The starting design was a 113-residue nanobody set against the chloroplastic 30S ribosomal protein S8 of Rhodosorus marinus, which it met with all three CDRs and part of its framework.

Target sequence: MRPPRMGKQMGFDHMSALLSRLNIAGRSGKATIKIPRSLEIQQTINVLLKEGFIRGVTPFGNGMYDHHYYKVHLKFDDKGLPVVKTARRISKPGRSIEVEIKYLPPCMNGLGIFLLKTRKYGVLSDKDARRLQADGELLGLVF

Starting nanobody: EVQLVESGGGVVQPGGSLRLSCVASRISLSTDITAWYRQTPGNQRDWLATIIIKVPPMYADSVKGRFTVSRDNAKNTVYLQMNSLRPEDTALYYCRDYQSGYWGQGTLVTVSS

In silico complex, binder last:
């Protein structure tokens, strides 16, 4: 069995894949999604876990290439609905959107988060970016 | 070059309404984030409302229920409908396109008692 071609192709956007899979799997009721490992994905998953949007994350691989992927465990509320209602990519490769945190509003009045890629701290939620006064690239949003 | 032009400001009595427009050249406002801010002399720009395609609009608590942000794709225009205006709404109103980072020059709203 060969690993998926995701993340190995020029121009492939791992962040878009993560956010898209969160949307699709949540709506279909899937308990987990797989995503190729990268530093940006690791940092984003840590934010999602800290903010309570996912249940957990475990390393995943197919034998010889152990831990090439994360398995992300999705979170559902007591009614069986996905905790992640919407996950949307904002900045894309070649179309970076830089924001100043002081002008970035709370996502959905605080019910969601914006994901920012900061130079000093890596990927943060808008909540942590505001506390640390860190500007950055607006990667996307989750709520 | 990207240009953002706000319009629709003016003088209105308390309780009145105005509709502001933000028109962009060379970029599509329908695929990006557009937000409205306002500024009084000596203060920072305050966020009011944000519109992102396929996301519910977001509003600051101070204007929720009174202001509505909307979009006309055919005209590449984002609107701010302001109802039940109060004297404290007097300010210079700006739109911002987040992809370019550009601000418009602003449109003045005066709510005179």
């Amino acid at each position: 069995m060969r690993p998926p071609r995701m993340g190995k192709q020029m121009g492939f956007d791992h962040m878009s894949a993560l956010l898209s899979r969160l949307n699709i799997a949540g709506r279909s009721g899937k308990a987990t999604i797989k995503i190729p490992r990268s530093l940006e994905i690791q940092q984003t998953i840590n934010v999602l876990l800290k903010e309570g949007f996912i249940r957990g994350v475990t390393p995943f691989g197919n034998g010889m290439y152990d831990h090439h992927y994360y398995k992300v465990h999705l979170k559902f509320d007591d009614k069986g609905l996905p905790v992640v209602k919407t996950a949307r990519r904002i900045s894309k490769p070649g179309r970076s959107i830089e924001v100043e945190i002081k002008y970035l509003p709370p996502c959905m009045n605080g019910l969601g988060i914006f994901l920012l890629k900061t130079r000093k701290y890596g990927v943060l939620s808008d909540k942590d970016a505001r506390r640390l006064q860190a500007d950055g690239e607006l990667l996307g949003l989750v709520f | 070059e990207v240009q953002l032009v706000e319009s629709g400001g003016g003088v209105v009595q308390p309780g009145g309404s105005l509709r502001l427009s933000c028109v962009a050249s060379r970029i599509s406002l329908s695929t990006d984030i557009t937000a409205w801010y306002r500024q009084t002399p000596g203060n920072q720009r305050d966020w009011l409302a944000t519109i992102i395609i396929k996301v519910p609009p977001m509003y600051a608590d101070s204007v929720k229920g009174r202001f509505t942000v909307s979009r006309d794709n055919a005209k590449n225009t984002v609107y701010l409908q302001m109802n039940s205006l109060r004297p404290e709404d007097t300010a210079l109103y700006y739109c911002r396109d987040y992809q370019s980072g550009y601000w418009g020059q602003g449109t003045l709203v005066t709510v005179s008692s």

Residues are numbered sequentially along each chain, not by an antibody scheme. All structures and binding effects here are computed predictions, and nothing was measured experimentally.

The nanobody made two salt bridges, from D32 to target R95 and from R96 to target E100. Its Y37 and W103 lay against target Y103, W47 against P105, V55 against R88 and L141, and M58 against M108 and F114. Each candidate was compared with the parent, meaning the best design up to that point.

The first replacement was D32→R in CDR1, at the aspartate paired with target R95. The candidate scored far below the parent. It could not be placed reliably on the target, probably because an attraction to R95 became a repulsion with nothing to offset it.

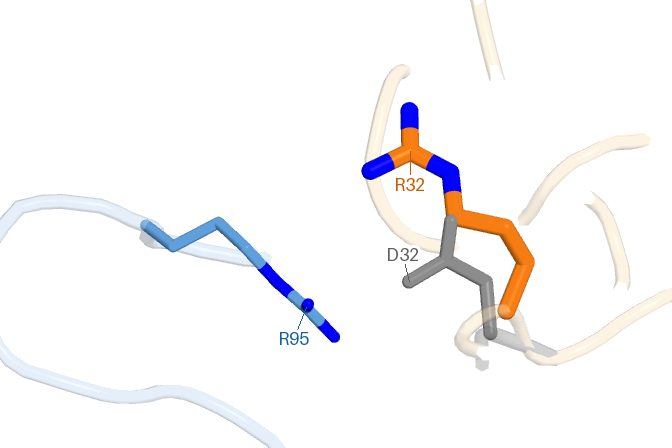
D32→R laid onto the parent's pose near target R95, with the old side chain gray, the new one orange and target residues blue. The close-ups each come from a single predicted structure, whose polar contacts are dashed; only those that persist from model to model count as bonds in the text.

Q99→D changed a CDR3 glutamine that rested against target R95 and I97. This was a poorer predicted binder. The aspartate formed a salt bridge with R95 but lost I97, suggesting that the added charge did not repay the lost packing.

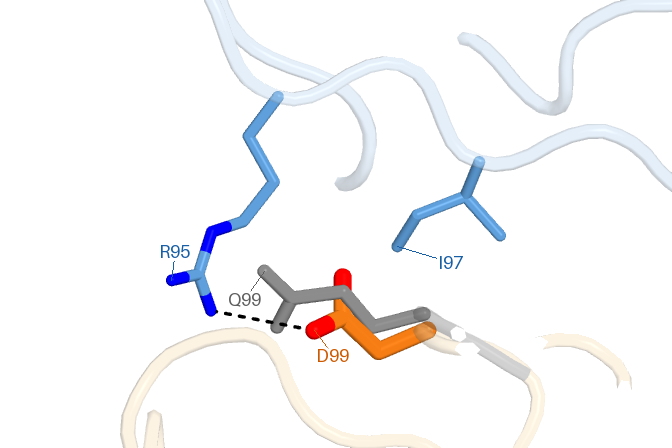
Q99→D beside target R95 and I97.

In I53→L/Y98→T, the CDR2 isoleucine had only grazed target R88, while the CDR3 tyrosine had leaned on target V99 and hydrogen-bonded to the backbone of target Y103. The pair ranked far worse, with no dependable pose. Losing the large ring was the likelier cause, though the two replacements were not separated.

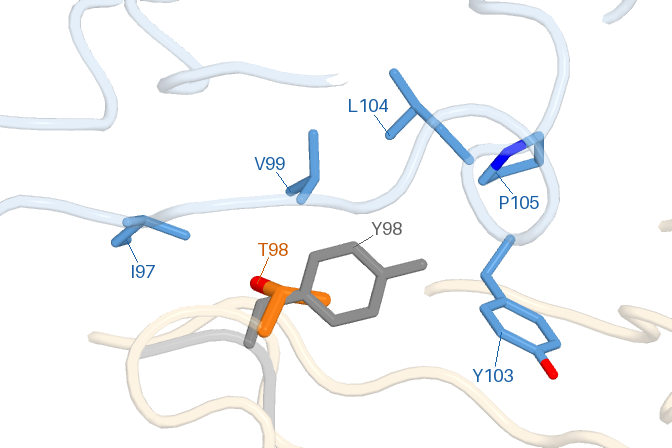
Y98→T laid onto the parent's pose, with target I97, V99, Y103, L104 and P105.

Y98→H altered that same tyrosine alone, again at its contacts with target V99 and Y103. It was predicted to destabilize the complex greatly, and the binding mode became uncertain. Histidine is aromatic but smaller and more polar, which probably suited these largely hydrophobic surroundings badly.

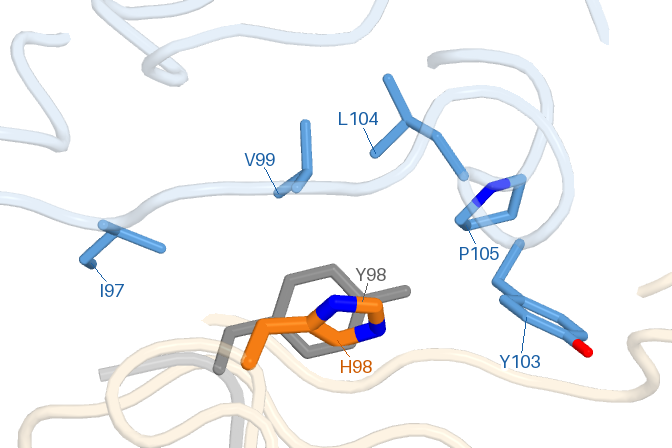
Y98→H among target I97, V99, Y103, L104 and P105.

K54→H replaced a CDR2 lysine in marginal contact with target R88. By the score, the candidate was inferior. No trustworthy pose emerged, and so faint a starting contact does little to explain why.

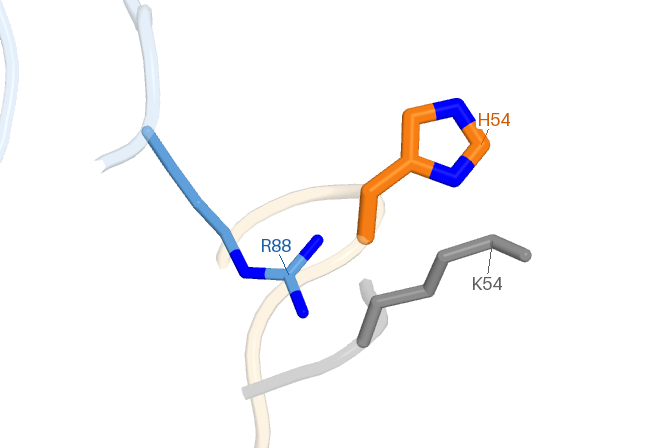
K54→H next to target R88.

Three positions changed in P56→V/M58→Y/Q99→Y. In CDR2, P56 had brushed target M108 and F143 and M58 had lain against M108 and F114, while Q99 had met R95 and I97. The combination was a much poorer predicted binder and had no well-defined placement. Two bulky rings and the loss of a loop-stiffening proline could each have contributed.

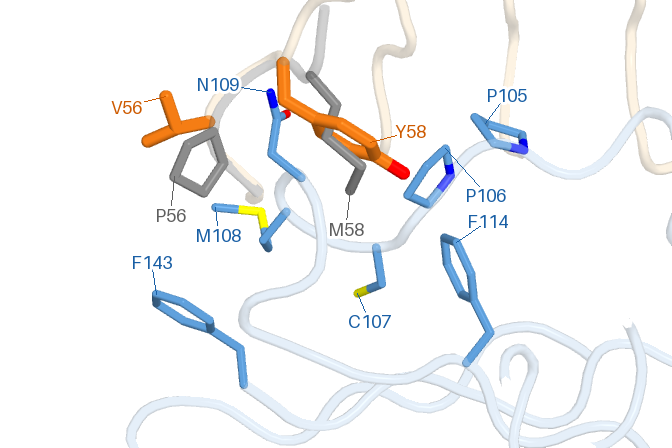
M58→Y and P56→V with target P105, P106, C107, M108, N109, F114 and F143.

Q99→N shortened the glutamine touching target R95 and I97 by one carbon while keeping its amide. It ranked worse than the parent, and its pose was unreliable. Asparagine may have offered less reach without any compensating charge.

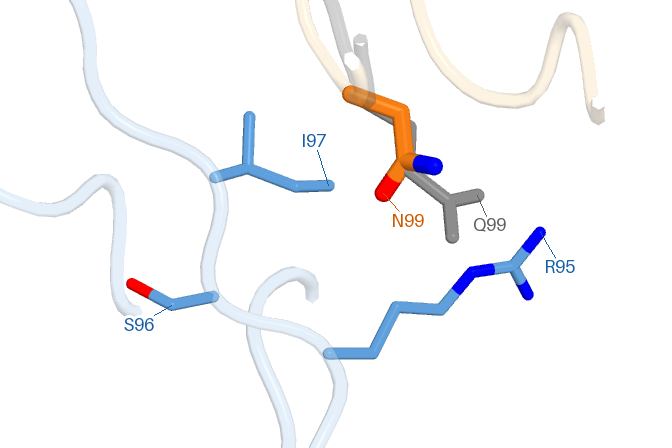
Q99→N near target R95, S96 and I97.

I33→T/Y98→G/Q99→Y combined changes at the CDR1 isoleucine against target I90, the tyrosine against V99 and Y103, and the glutamine against R95 and I97. This candidate scored far below the parent and could not be positioned with confidence. Glycine removed the whole side chain at 98, a plausible cause, although three contacts were disturbed at once.

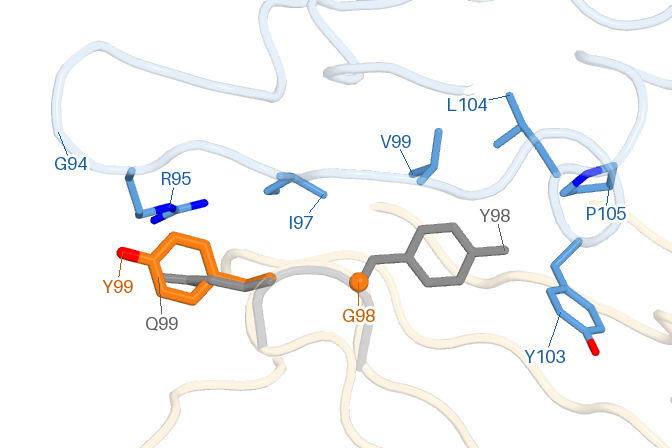
Q99→Y and Y98→G laid onto the parent's pose, with target G94, R95, I97, V99, Y103, L104 and P105.

D32→N/P56→L replaced the salt-bridge partner of target R95 and the proline at the edge of M108 and F143. The pair was far inferior by the score, again without a credible pose. Either the neutralized charge or a looser CDR2 could have been responsible.

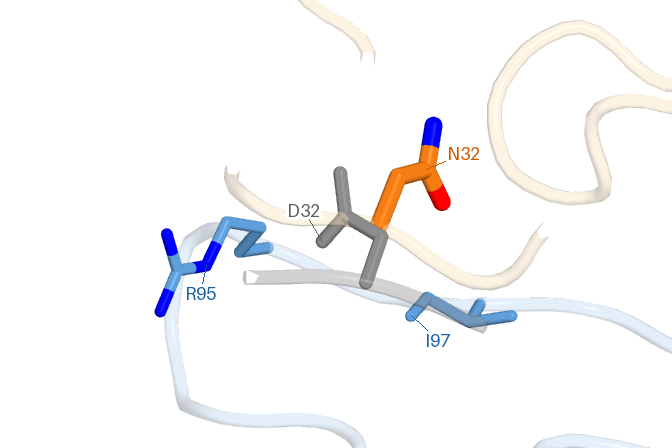
D32→N beside target R95 and I97.

T50→V changed a CDR2 threonine that just reached target P105. The result was a much better predicted binder and became the parent. V50 now sat firmly against P105, and the nanobody's W47 gained contact with target P106. Valine has nearly the shape of threonine, with a methyl in place of the hydroxyl, so it probably matched the nonpolar proline rings without needing extra room.

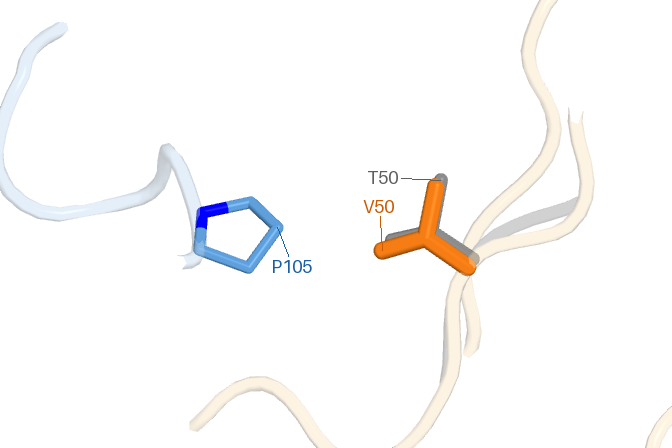
T50→V next to target P105.

L29→Q/Y98→F paired a CDR1 leucine that had no consistent target contact with the tyrosine at target V99 and Y103. It scored above the parent, and both replacements were carried forward. Q29 also made no consistent contact. F98 kept V99 but gave up the backbone hydrogen bond, and the nanobody's P56 lost contact with target F143. The ring apparently mattered more than its hydroxyl, but the gain cannot be assigned to either replacement.

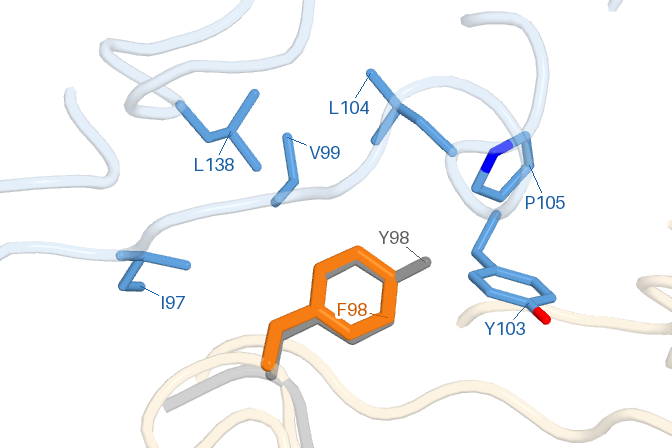
Y98→F among target I97, V99, Y103, L104, P105 and L138.

S28→E/I33→V changed two CDR1 residues with light contacts in this parent, S28 to target R95 and I33 to I97 and L138. The candidate ranked worse. E28 found no lasting partner despite the nearby arginine, and V33 only skimmed target I90. Shortening a hydrophobic side chain that already had little contact may have contributed.

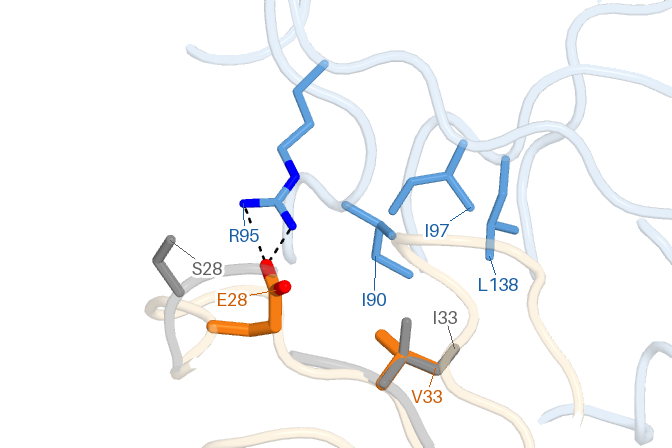
I33→V and S28→E with target I90, R95, I97 and L138.

D32→S/R96→G involved the nanobody's two salt bridges, to target R95 and E100 respectively. It was predicted to destabilize the complex severely, and no convincing pose was found. Removing both charge pairs was the likely reason, though their separate shares are unknown.

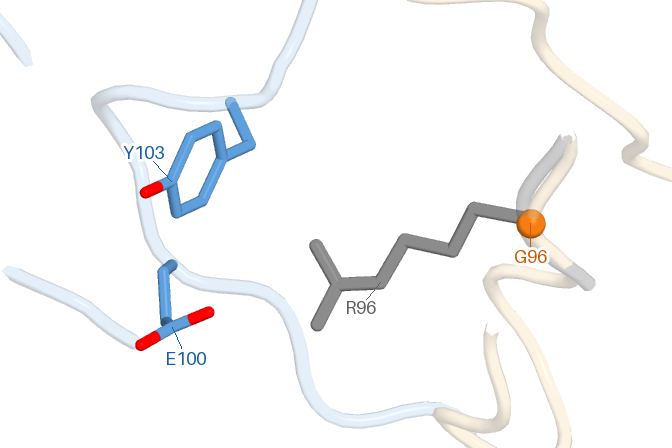
R96→G laid onto the parent's pose, with target E100 and Y103.

K54→R replaced the lysine that by now lay against target R88 despite their like charges. It scored about level with the parent and was not kept. Arginine remained close to R88 without packing against it. Both long, flexible side chains seemed acceptable here, where the shorter histidine had fared worse.

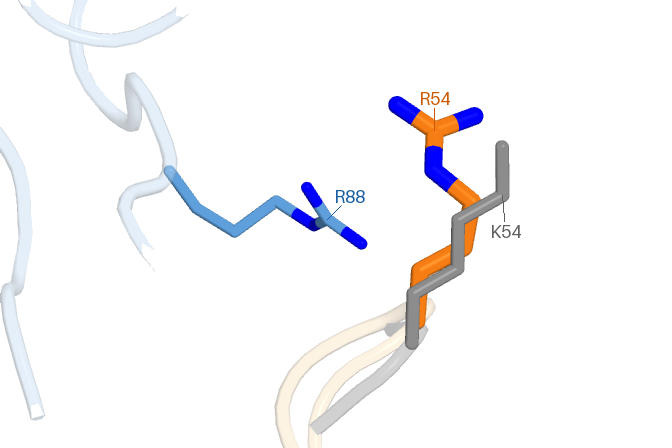
K54→R next to target R88.

In Y59→R/Q99→E, the CDR2 tyrosine had made slight contact with target N109, and the glutamine had hydrogen-bonded to R95 while resting on R95 and I97. The ranking was essentially unchanged, so the parent stayed. E99 kept both packing contacts and formed a salt bridge with R95, R59 made a backbone hydrogen bond to N109, and the nanobody's P56 regained target F143. These contacts do not explain the lack of a gain.

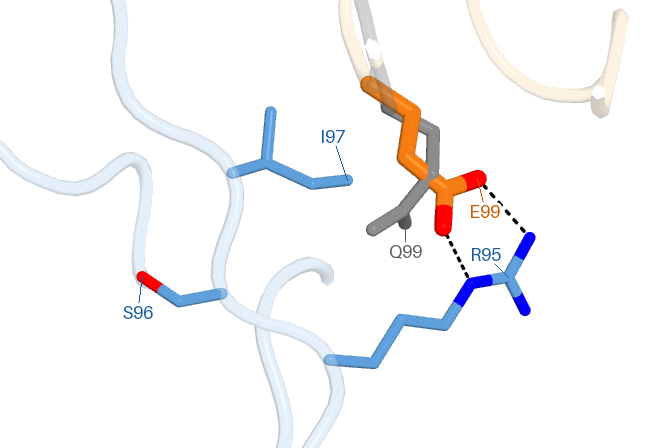
Q99→E beside target R95, S96 and I97.

D32→Y/F98→W changed the aspartate bridging to target R95 and the phenylalanine against target V99. This was neither a better nor a poorer predicted binder, and it was set aside. Y32 hydrogen-bonded to the backbone of target R89 and met I90, while W98 shifted to L104, P105 and L138. The nanobody's P56 regained F143, but its I52 lost F114. The new contacts may have roughly balanced the lost ones, salt bridge included.

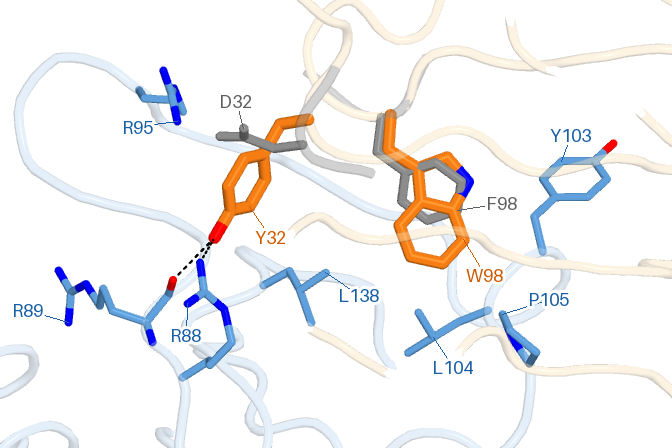
F98→W and D32→Y with target R88, R89, R95, Y103, L104, P105 and L138.

D32→R/I33→M/Q99→D replaced the salt-bridge partner of target R95, the isoleucine grazing I97 and L138, and the glutamine engaging R95 and I97. The candidate was superior by the score and became the parent. R32 hydrogen-bonded to the target backbone at I90 and R95 and lay along R95 and I97, despite the like charge. D99 supplied the salt bridge to R95 and kept I97, and M33 reached L138. The nanobody's Q29 and the backbone of S30 also gained hydrogen bonds to R95.

D32→R and Q99→D had each ranked worse alone in the starting design. Together, D99 may have taken over the charge pairing and freed R32 for other contacts, but M33 and the earlier replacements could also have mattered.

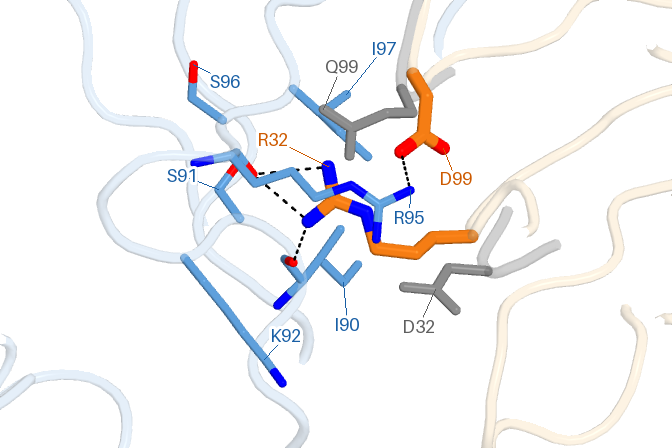
D32→R and Q99→D with target I90, S91, K92, R95, S96 and I97.

That candidate was the best overall, carrying L29→Q/D32→R/I33→M/T50→V/Y98→F/Q99→D. It ranked far better than the starting design, and its interface was predicted with confidence.

Final nanobody: EVQLVESGGGVVQPGGSLRLSCVASRISQSTRMTAWYRQTPGNQRDWLAVIIIKVPPMYADSVKGRFTVSRDNAKNTVYLQMNSLRPEDTALYYCRDFDSGYWGQGTLVTVSS

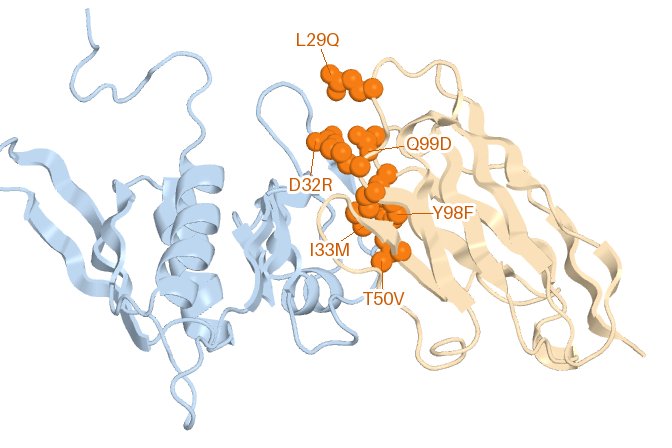
The final complex, with the target pale blue, the nanobody pale orange and the side chains that differ from the start as orange spheres.

For this target, the predictions favored nonpolar coverage of P105 and P106, provided by the nanobody's W47 and V50. Valine at 50 was the only gain traced to a single replacement. They also favored a large hydrophobic ring at nanobody position 98, near target V99. Phenylalanine and tyrosine served, and tryptophan was tolerated alongside Y32. Methionine at 33, reaching target L138, belonged to the best combination but was never tested alone.

Around target R95, the favored arrangement was an acidic partner at nanobody position 32 or 99, with packing against target I97 preserved. The best design also retained R96 opposite target E100, Y37 and W103 against target Y103, and a hydrophobic CDR2 surface of I52, V55 and M58 spanning target I90, F114, L141, F143 and M108. Lysine or arginine suited position 54.

The predictions argued against a small or polar residue at 98, histidine at 54, asparagine at 99, and removing the acid at 32 without supplying other contacts. Replacing P56 or R96, or shrinking I33, appeared only in poorer combinations, so those are weaker warnings.